Minibinder substitutions at the surface of AlpA

The binder covers a surface of helices, short strands and loops on AlpA, a putative DNA-binding transcriptional regulator from Pseudomonadota. An exposed tryptophan and other nonpolar side chains lie among lysines and arginines, with the first helix of the 83-residue minibinder running across them.

Target sequence: MQPNAIPITGFLRQAQLLGNPKAEPPIAGILPIGASTLWRWIADKKFPKPLKLSQRVTAWKCEDIRAWMDAQEAAE

Starting binder: QSNESAEERERRMELALQELEASREEAEDEGKDSLSVKDAIDAGEGIVSPEVMRRIRRLLRGLSANYRISYEEAKAIIERAFQ

Predicted starting complex, target first:
Amino acid sequence: MQPNAIPITGFLRQAQLLGNPKAEPPIAGILPIGASTLWRWIADKKFPKPLKLSQRVTAWKCEDIRAWMDAQEAAE
Amino acid sequence: QSNESAEERERRMELALQELEASREEAEDEGKDSLSVKDAIDAGEGIVSPEVMRRIRRLLRGLSANYRISYEEAKAIIERAFQ
Repeated sequence: MQPNAIPITGFLRQAQLLGNPKAEPPIAGILPIGASTLWRWIADKKFPKPLKLSQRVTAWKCEDIRAWMDAQEAAE
Repeated sequence: QSNESAEERERRMELALQELEASREEAEDEGKDSLSVKDAIDAGEGIVSPEVMRRIRRLLRGLSANYRISYEEAKAIIERAFQ
């Protein structure tokens, strides 16, 4: 269990959310899913959409990720 | 149900574009091999290696299935994302 998985404020890139299990050493992500699952959840409106900080920078607000996690726990 | 409006179809196509852009950004940040703008353009003209064509077809199949869009729509999205 990561004690500092999500900062209070700021933004997270996809690589930070998903990690990189193929890295040496492997990099753990905040979420235990792959990219295809992440985007399927977004398409199904089950995960927050990212923001475009610029044309080449896609990111999620930390607050949105935290709110999503809280909602999963509350839904039981 | 699938009472699909033009707005909902546009939403799905926009999400497909966002996924491709995020994937490209991640690959560029890591310095990994990825499809380039030239590869996408060349594939549309039929002048890429079989390996590149196979990677593009795999991408097209995934986009079409995940977002319920046609292959032509997926091709247009790829061209936009890598332009």

All structures and outcomes here are computed, not measured, and may be mistaken. Each step makes one binder substitution in the parent, the best design so far, and is kept only if it ranks better.

1. Q: Binder Leu15 rests against target Ile42, Ala43 and Lys49. What does p.Leu15Met do? A: It ranks worse, and no reliable binding arrangement is predicted. Branched leucine probably fits this patch more snugly than flexible methionine.

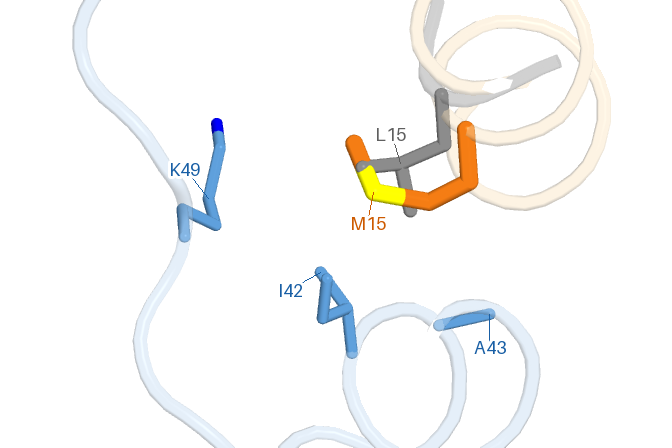
p.Leu15Met beside target Ile42, Ala43 and Lys49, with the old side chain gray, the new one orange and target residues blue. Here and below, any dashes link polar atoms that lie close in one sampled model; a bond that most other predictions lack is treated as absent in the text.

2. Q: Binder Ala22 touches target Thr58. How does p.Ala22Gln fare? A: The variant ranks far worse and cannot be placed with confidence. There may be too little room here for glutamine.

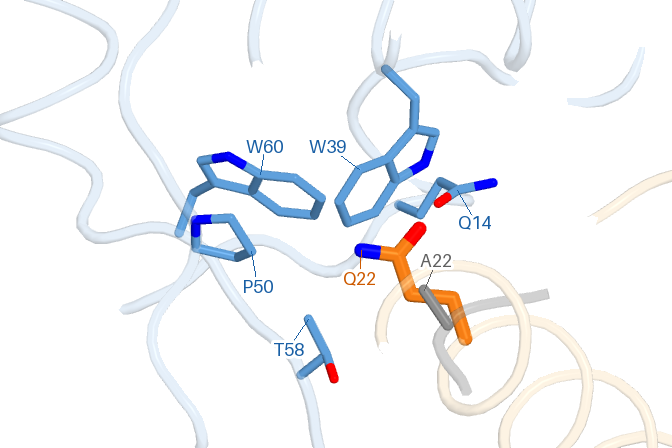
p.Ala22Gln overlaid on the parent's pose, near target Gln14, Trp39 and Thr58.

3. Q: Binder Glu19 lies against target Trp39. What follows from p.Glu19Val? A: It ranks worse, leaving the docking uncertain. Valine branches close to the backbone, which may suit both the helix and the tryptophan less than a long, flexible side chain.

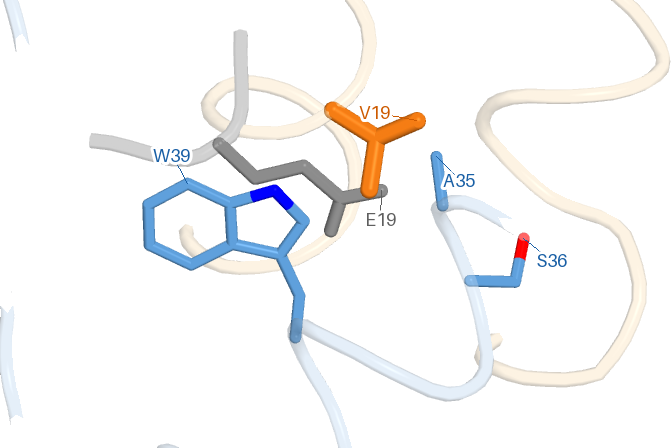
p.Glu19Val with target Ala35, Ser36 and Trp39.

4. Q: Binder Glu25 forms a salt bridge with target Arg13, leans on Arg56 and hydrogen-bonds to Val57 and Thr58. What about p.Glu25Phe? A: This ranks far worse, with no dependable pose. Phenylalanine has neither the charge nor the oxygens for that network, which likely explains the drop.

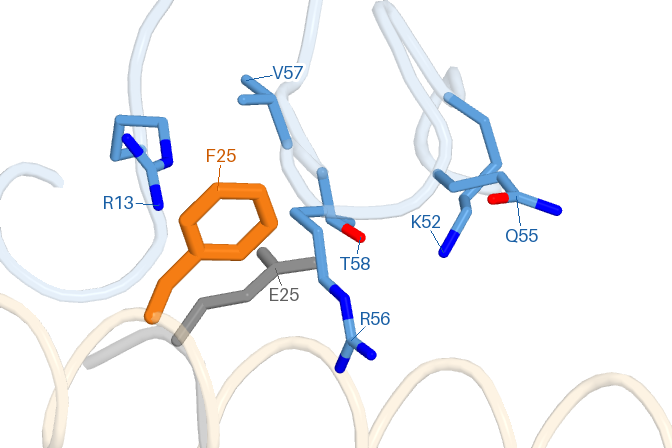
p.Glu25Phe overlaid on the parent's pose, near target Arg13, Val57 and Thr58.

5. Q: Binder Gln18 contacts target Trp39. How does p.Gln18Met compare? A: It ranks better and becomes the parent. Met18 nestles among target Trp39, Lys49, Pro50 and Lys52, whose rings and hydrocarbon stems plausibly favor a nonpolar partner. Elsewhere, binder Arg12 pairs with target Asp44, and binder Ile47 meets target Trp39 and Ala43, while binder Glu21 loses its salt bridge and Ala22 its packing.

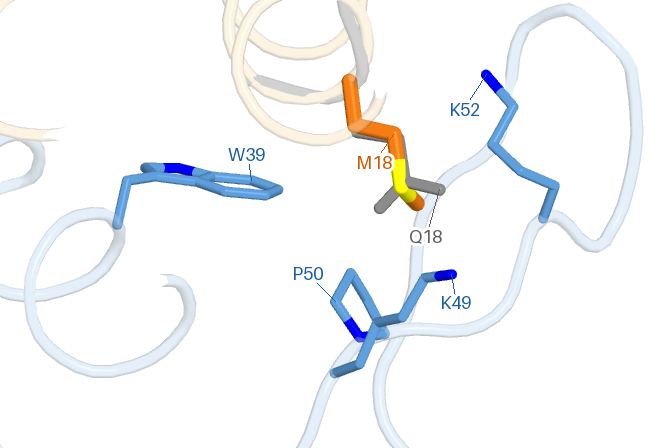
p.Gln18Met among target Trp39, Lys49, Pro50 and Lys52.

6. Q: Binder Glu26 hydrogen-bonds to target Gln14. What happens with p.Glu26Asn? A: The design ranks far worse, and its placement is unreliable. This parent may depend on a bond that the shorter asparagine cannot maintain.

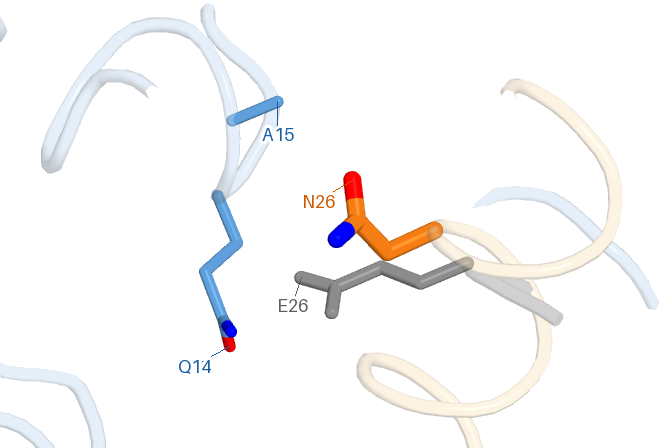
p.Glu26Asn near target Gln14 and Ala15.

7. Q: Binder Glu21 only grazes target Lys52, Gln55 and Arg56. What does p.Glu21Asp do? A: Aspartate ranks better and is carried forward. It forms a salt bridge with target Lys52, suggesting that the shorter side chain positions the charge well. Binder Glu26 loses its bond to target Gln14, and binder Arg11 its packing against target Ala43.

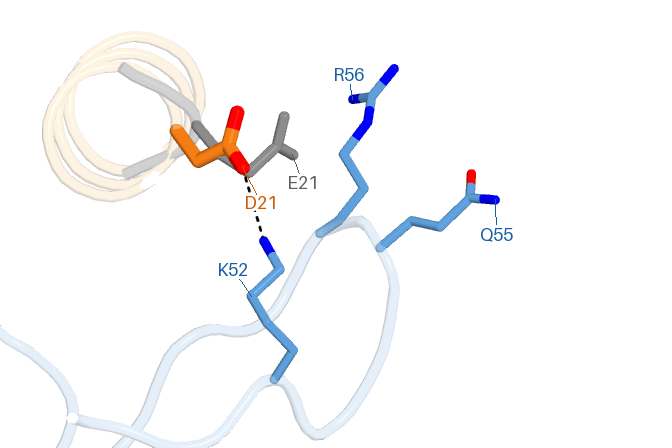
p.Glu21Asp with target Lys52, Gln55 and Arg56.

8. Q: Binder Arg11 hydrogen-bonds to the backbone of target Ile42 and Ala43 and touches the like-charged Lys45. How does p.Arg11Tyr fare? A: It ranks worse. Tyrosine touches target Ala43 and Lys45 but bonds only to Ile42. Arginine's backbone bonding seems to outweigh the nearby repulsion.

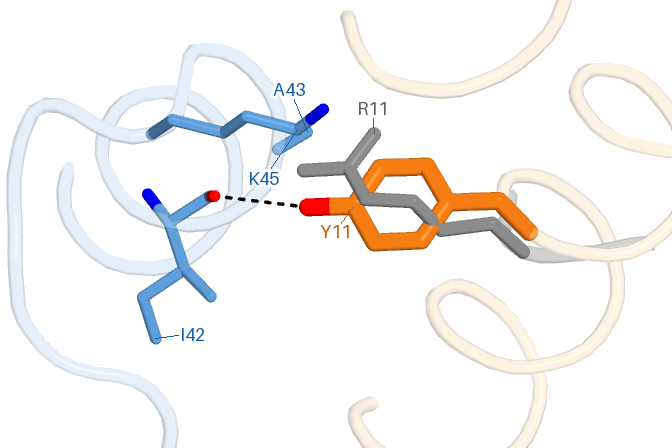
p.Arg11Tyr beside target Ile42, Ala43 and Lys45.

9. Q: Ile47, in a binder loop, sits against target Trp39 and Ala43. What comes of p.Ile47Arg? A: The result ranks far worse. Arginine finds no lasting contact with the target, probably because its charged tip suits this nonpolar patch poorly.

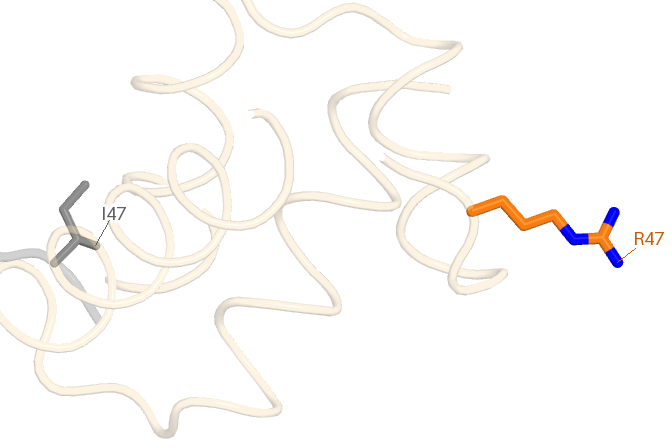
p.Ile47Arg, with the parent overlaid on the variant's pose.

10. Q: Binder Glu25 now pairs with target Arg13 and Lys52, touches Arg56 and Val57, and hydrogen-bonds to Thr58. What about p.Glu25Gln? A: It ranks about the same, so the parent stays. Glutamine bonds only to the backbone of target Arg56. Binder Asp21 trades target Lys52 for Arg56 and Thr58, and binder Arg24 gains a bond to the target backbone, changes that may offset the lost salt bridges.

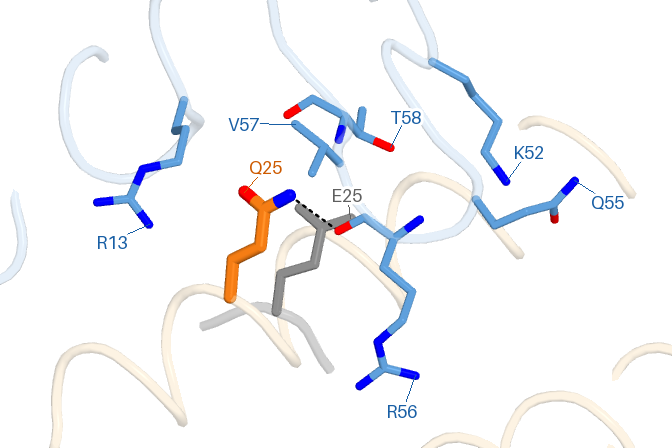
p.Glu25Gln with target Arg13, Lys52, Arg56 and Thr58.

11. Q: Binder Asp21 forms a salt bridge with target Lys52. How does p.Asp21His compare? A: Histidine ranks worse. It bonds to the backbone of target Gln55, while binder Glu26 regains target Gln14 and binder Arg24 leaves target Arg56. These changes apparently do not repay the lost charge pair.

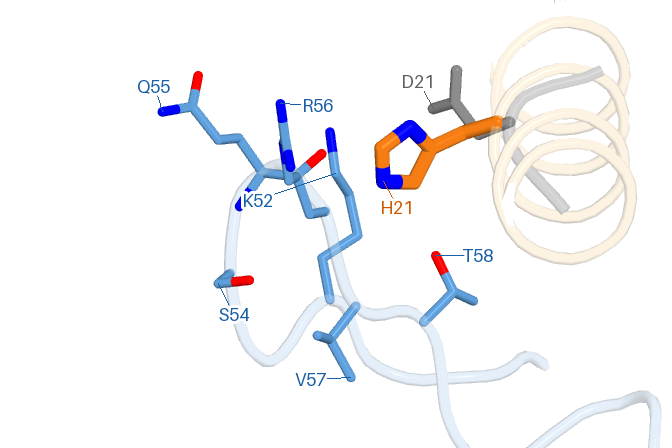
p.Asp21His near target Lys52, Gln55 and Arg56.

12. Q: Binder Glu19 still lies against target Trp39. What does p.Glu19Arg do? A: It ranks better, giving a new parent. Arginine stays on target Trp39, reaches Ala35 and hydrogen-bonds to Ser36. Its long stem likely covers the ring while its tip finds a polar partner.

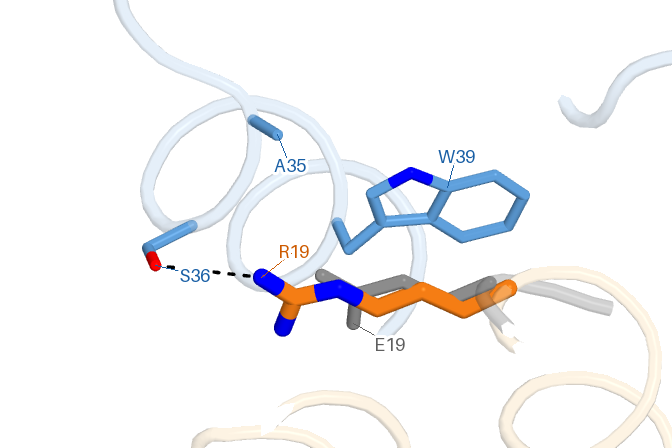
p.Glu19Arg with target Ala35, Ser36 and Trp39.

13. Q: Binder Arg12 now just brushes target Ala43 and Asp44. What follows from p.Arg12Met? A: The ranking is essentially unchanged, and arginine stays. Methionine makes no consistent target contact, so this position seems to contribute little.

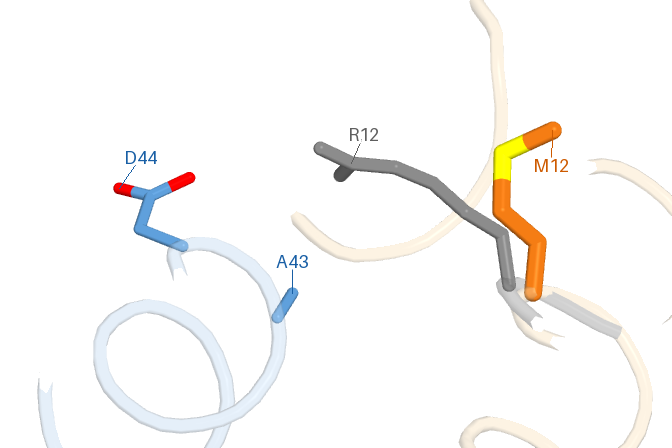
p.Arg12Met near target Ala43 and Asp44.

14. Q: Binder Arg24 leans on target Arg56, both being positive. How does p.Arg24Pro fare? A: It ranks far worse. Proline has no stable target contact and the pose shifts: binder Ala22 meets target Gln14, but binder Glu25 lets go of target Arg56 and Val57. Lacking a backbone amide hydrogen, proline probably distorts the helix.

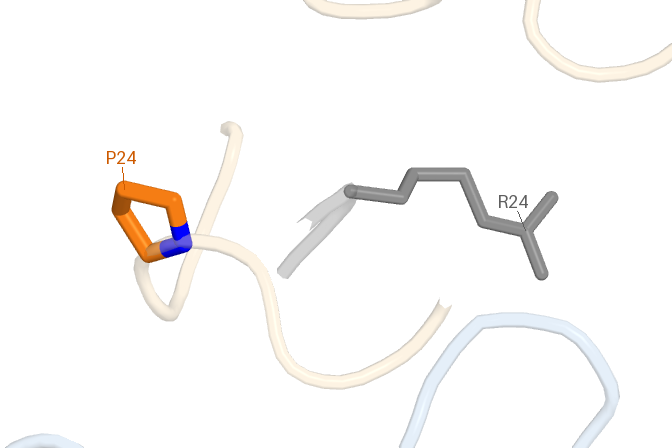
p.Arg24Pro, with the parent overlaid on the variant's pose.

15. Q: Binder Arg19 touches target Ala35 and Trp39 and bonds to Ser36. What happens with p.Arg19Ile? A: Isoleucine ranks far worse. Of those partners it keeps only Trp39, although binder Glu14 gains a salt bridge with target Lys49. As with valine, a short, branched side chain without a polar tip seems ill suited here.

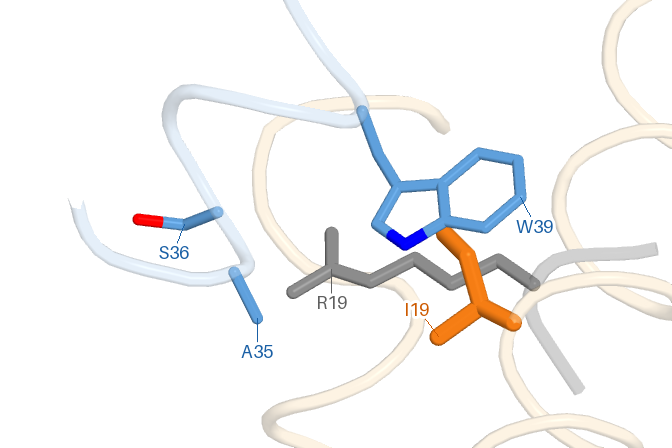
p.Arg19Ile with target Ala35, Ser36 and Trp39.

16. Q: Binder Glu26 has no persistent target contact in this parent. What does p.Glu26Asn do here? A: It ranks better and is kept, unlike in step 6. Asparagine only skims target Gln14, Ala15 and Asn20, so its contacts do not explain the gain. With glutamate's hydrogen bond already gone, there may be less to lose.

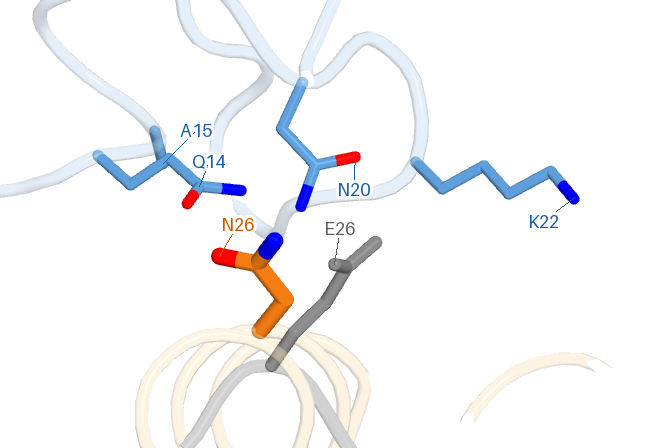
p.Glu26Asn near target Gln14, Ala15, Asn20 and Lys22.

17. Q: Binder Ile47 rests on target Trp39 and Ala43. How does p.Ile47Met compare? A: The two rank about level, and isoleucine remains. Methionine touches the same residues, suggesting that either nonpolar side chain serves.

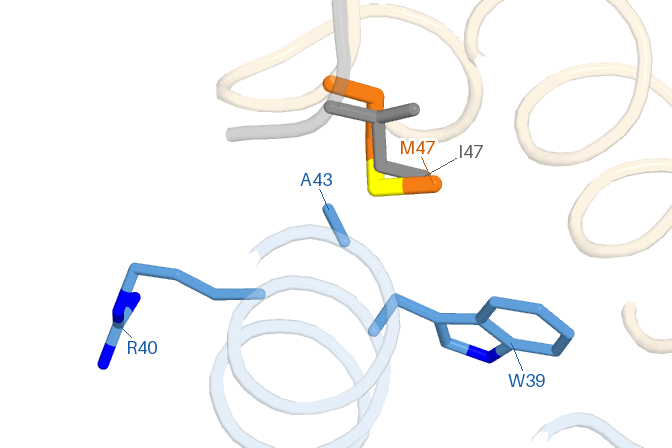
p.Ile47Met beside target Trp39, Arg40 and Ala43.

18. Q: Binder Glu28 lies against target Arg56 in a salt bridge. What comes of p.Glu28Arg? A: It ranks about the same and is not kept. Arginine puts a like charge near target Arg56, and binder Glu25 loses its bond to the backbone of target Val57. The contacts do not explain why this costs so little.

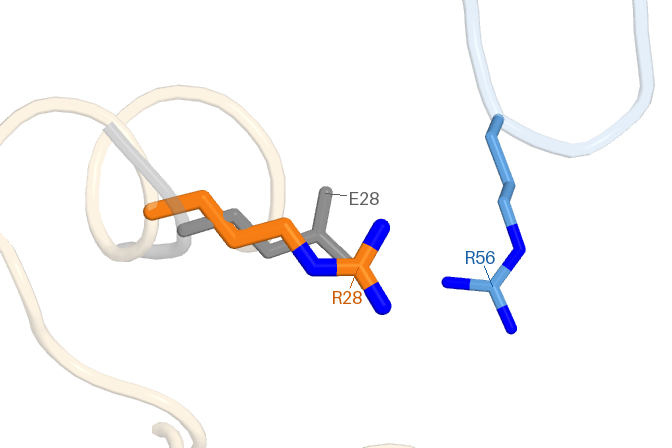
p.Glu28Arg beside target Arg56.

The best design overall, p.Gln18Met/p.Glu19Arg/p.Glu21Asp/p.Glu26Asn, ranks far better than the start, and its interface is predicted with confidence.

Final binder: QSNESAEERERRMELALMRLDASRENAEDEGKDSLSVKDAIDAGEGIVSPEVMRRIRRLLRGLSANYRISYEEAKAIIERAFQ

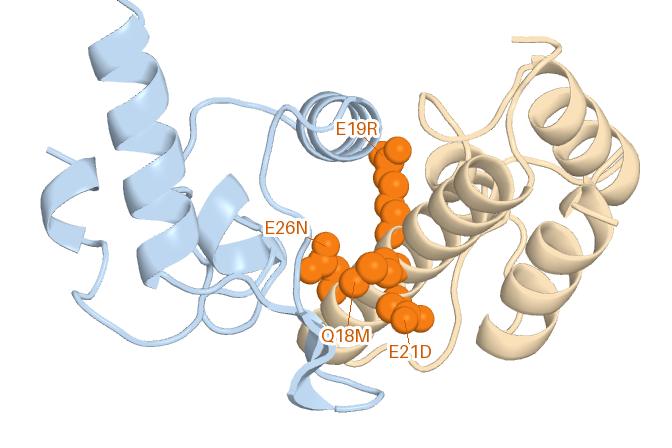
The final complex, with the target pale blue, the binder pale orange and the substituted side chains as orange spheres.

The predictions favor an unbroken binder helix with nonpolar side chains around target Trp39, Ile42 and Ala43: Leu15 and Met18, supported by isoleucine or methionine at loop position 47. Beside them, binder Arg19 reaches target Ser36, and binder Arg11 bonds to the target backbone. Farther along, binder Asp21 pairs with target Lys52, and binder Glu25 links target Arg13 with the Val57 and Thr58 strand, though glutamine serves about as well. Binder positions 12 and 28 tolerate the changes tried, while the value of Asn26 depends on the parent.

On the binder, the predictions argue against proline at 24, enlarging Ala22 to glutamine, valine or isoleucine at 19, arginine at 47, and aromatic rings in place of the charged groups at 11, 21 and 25.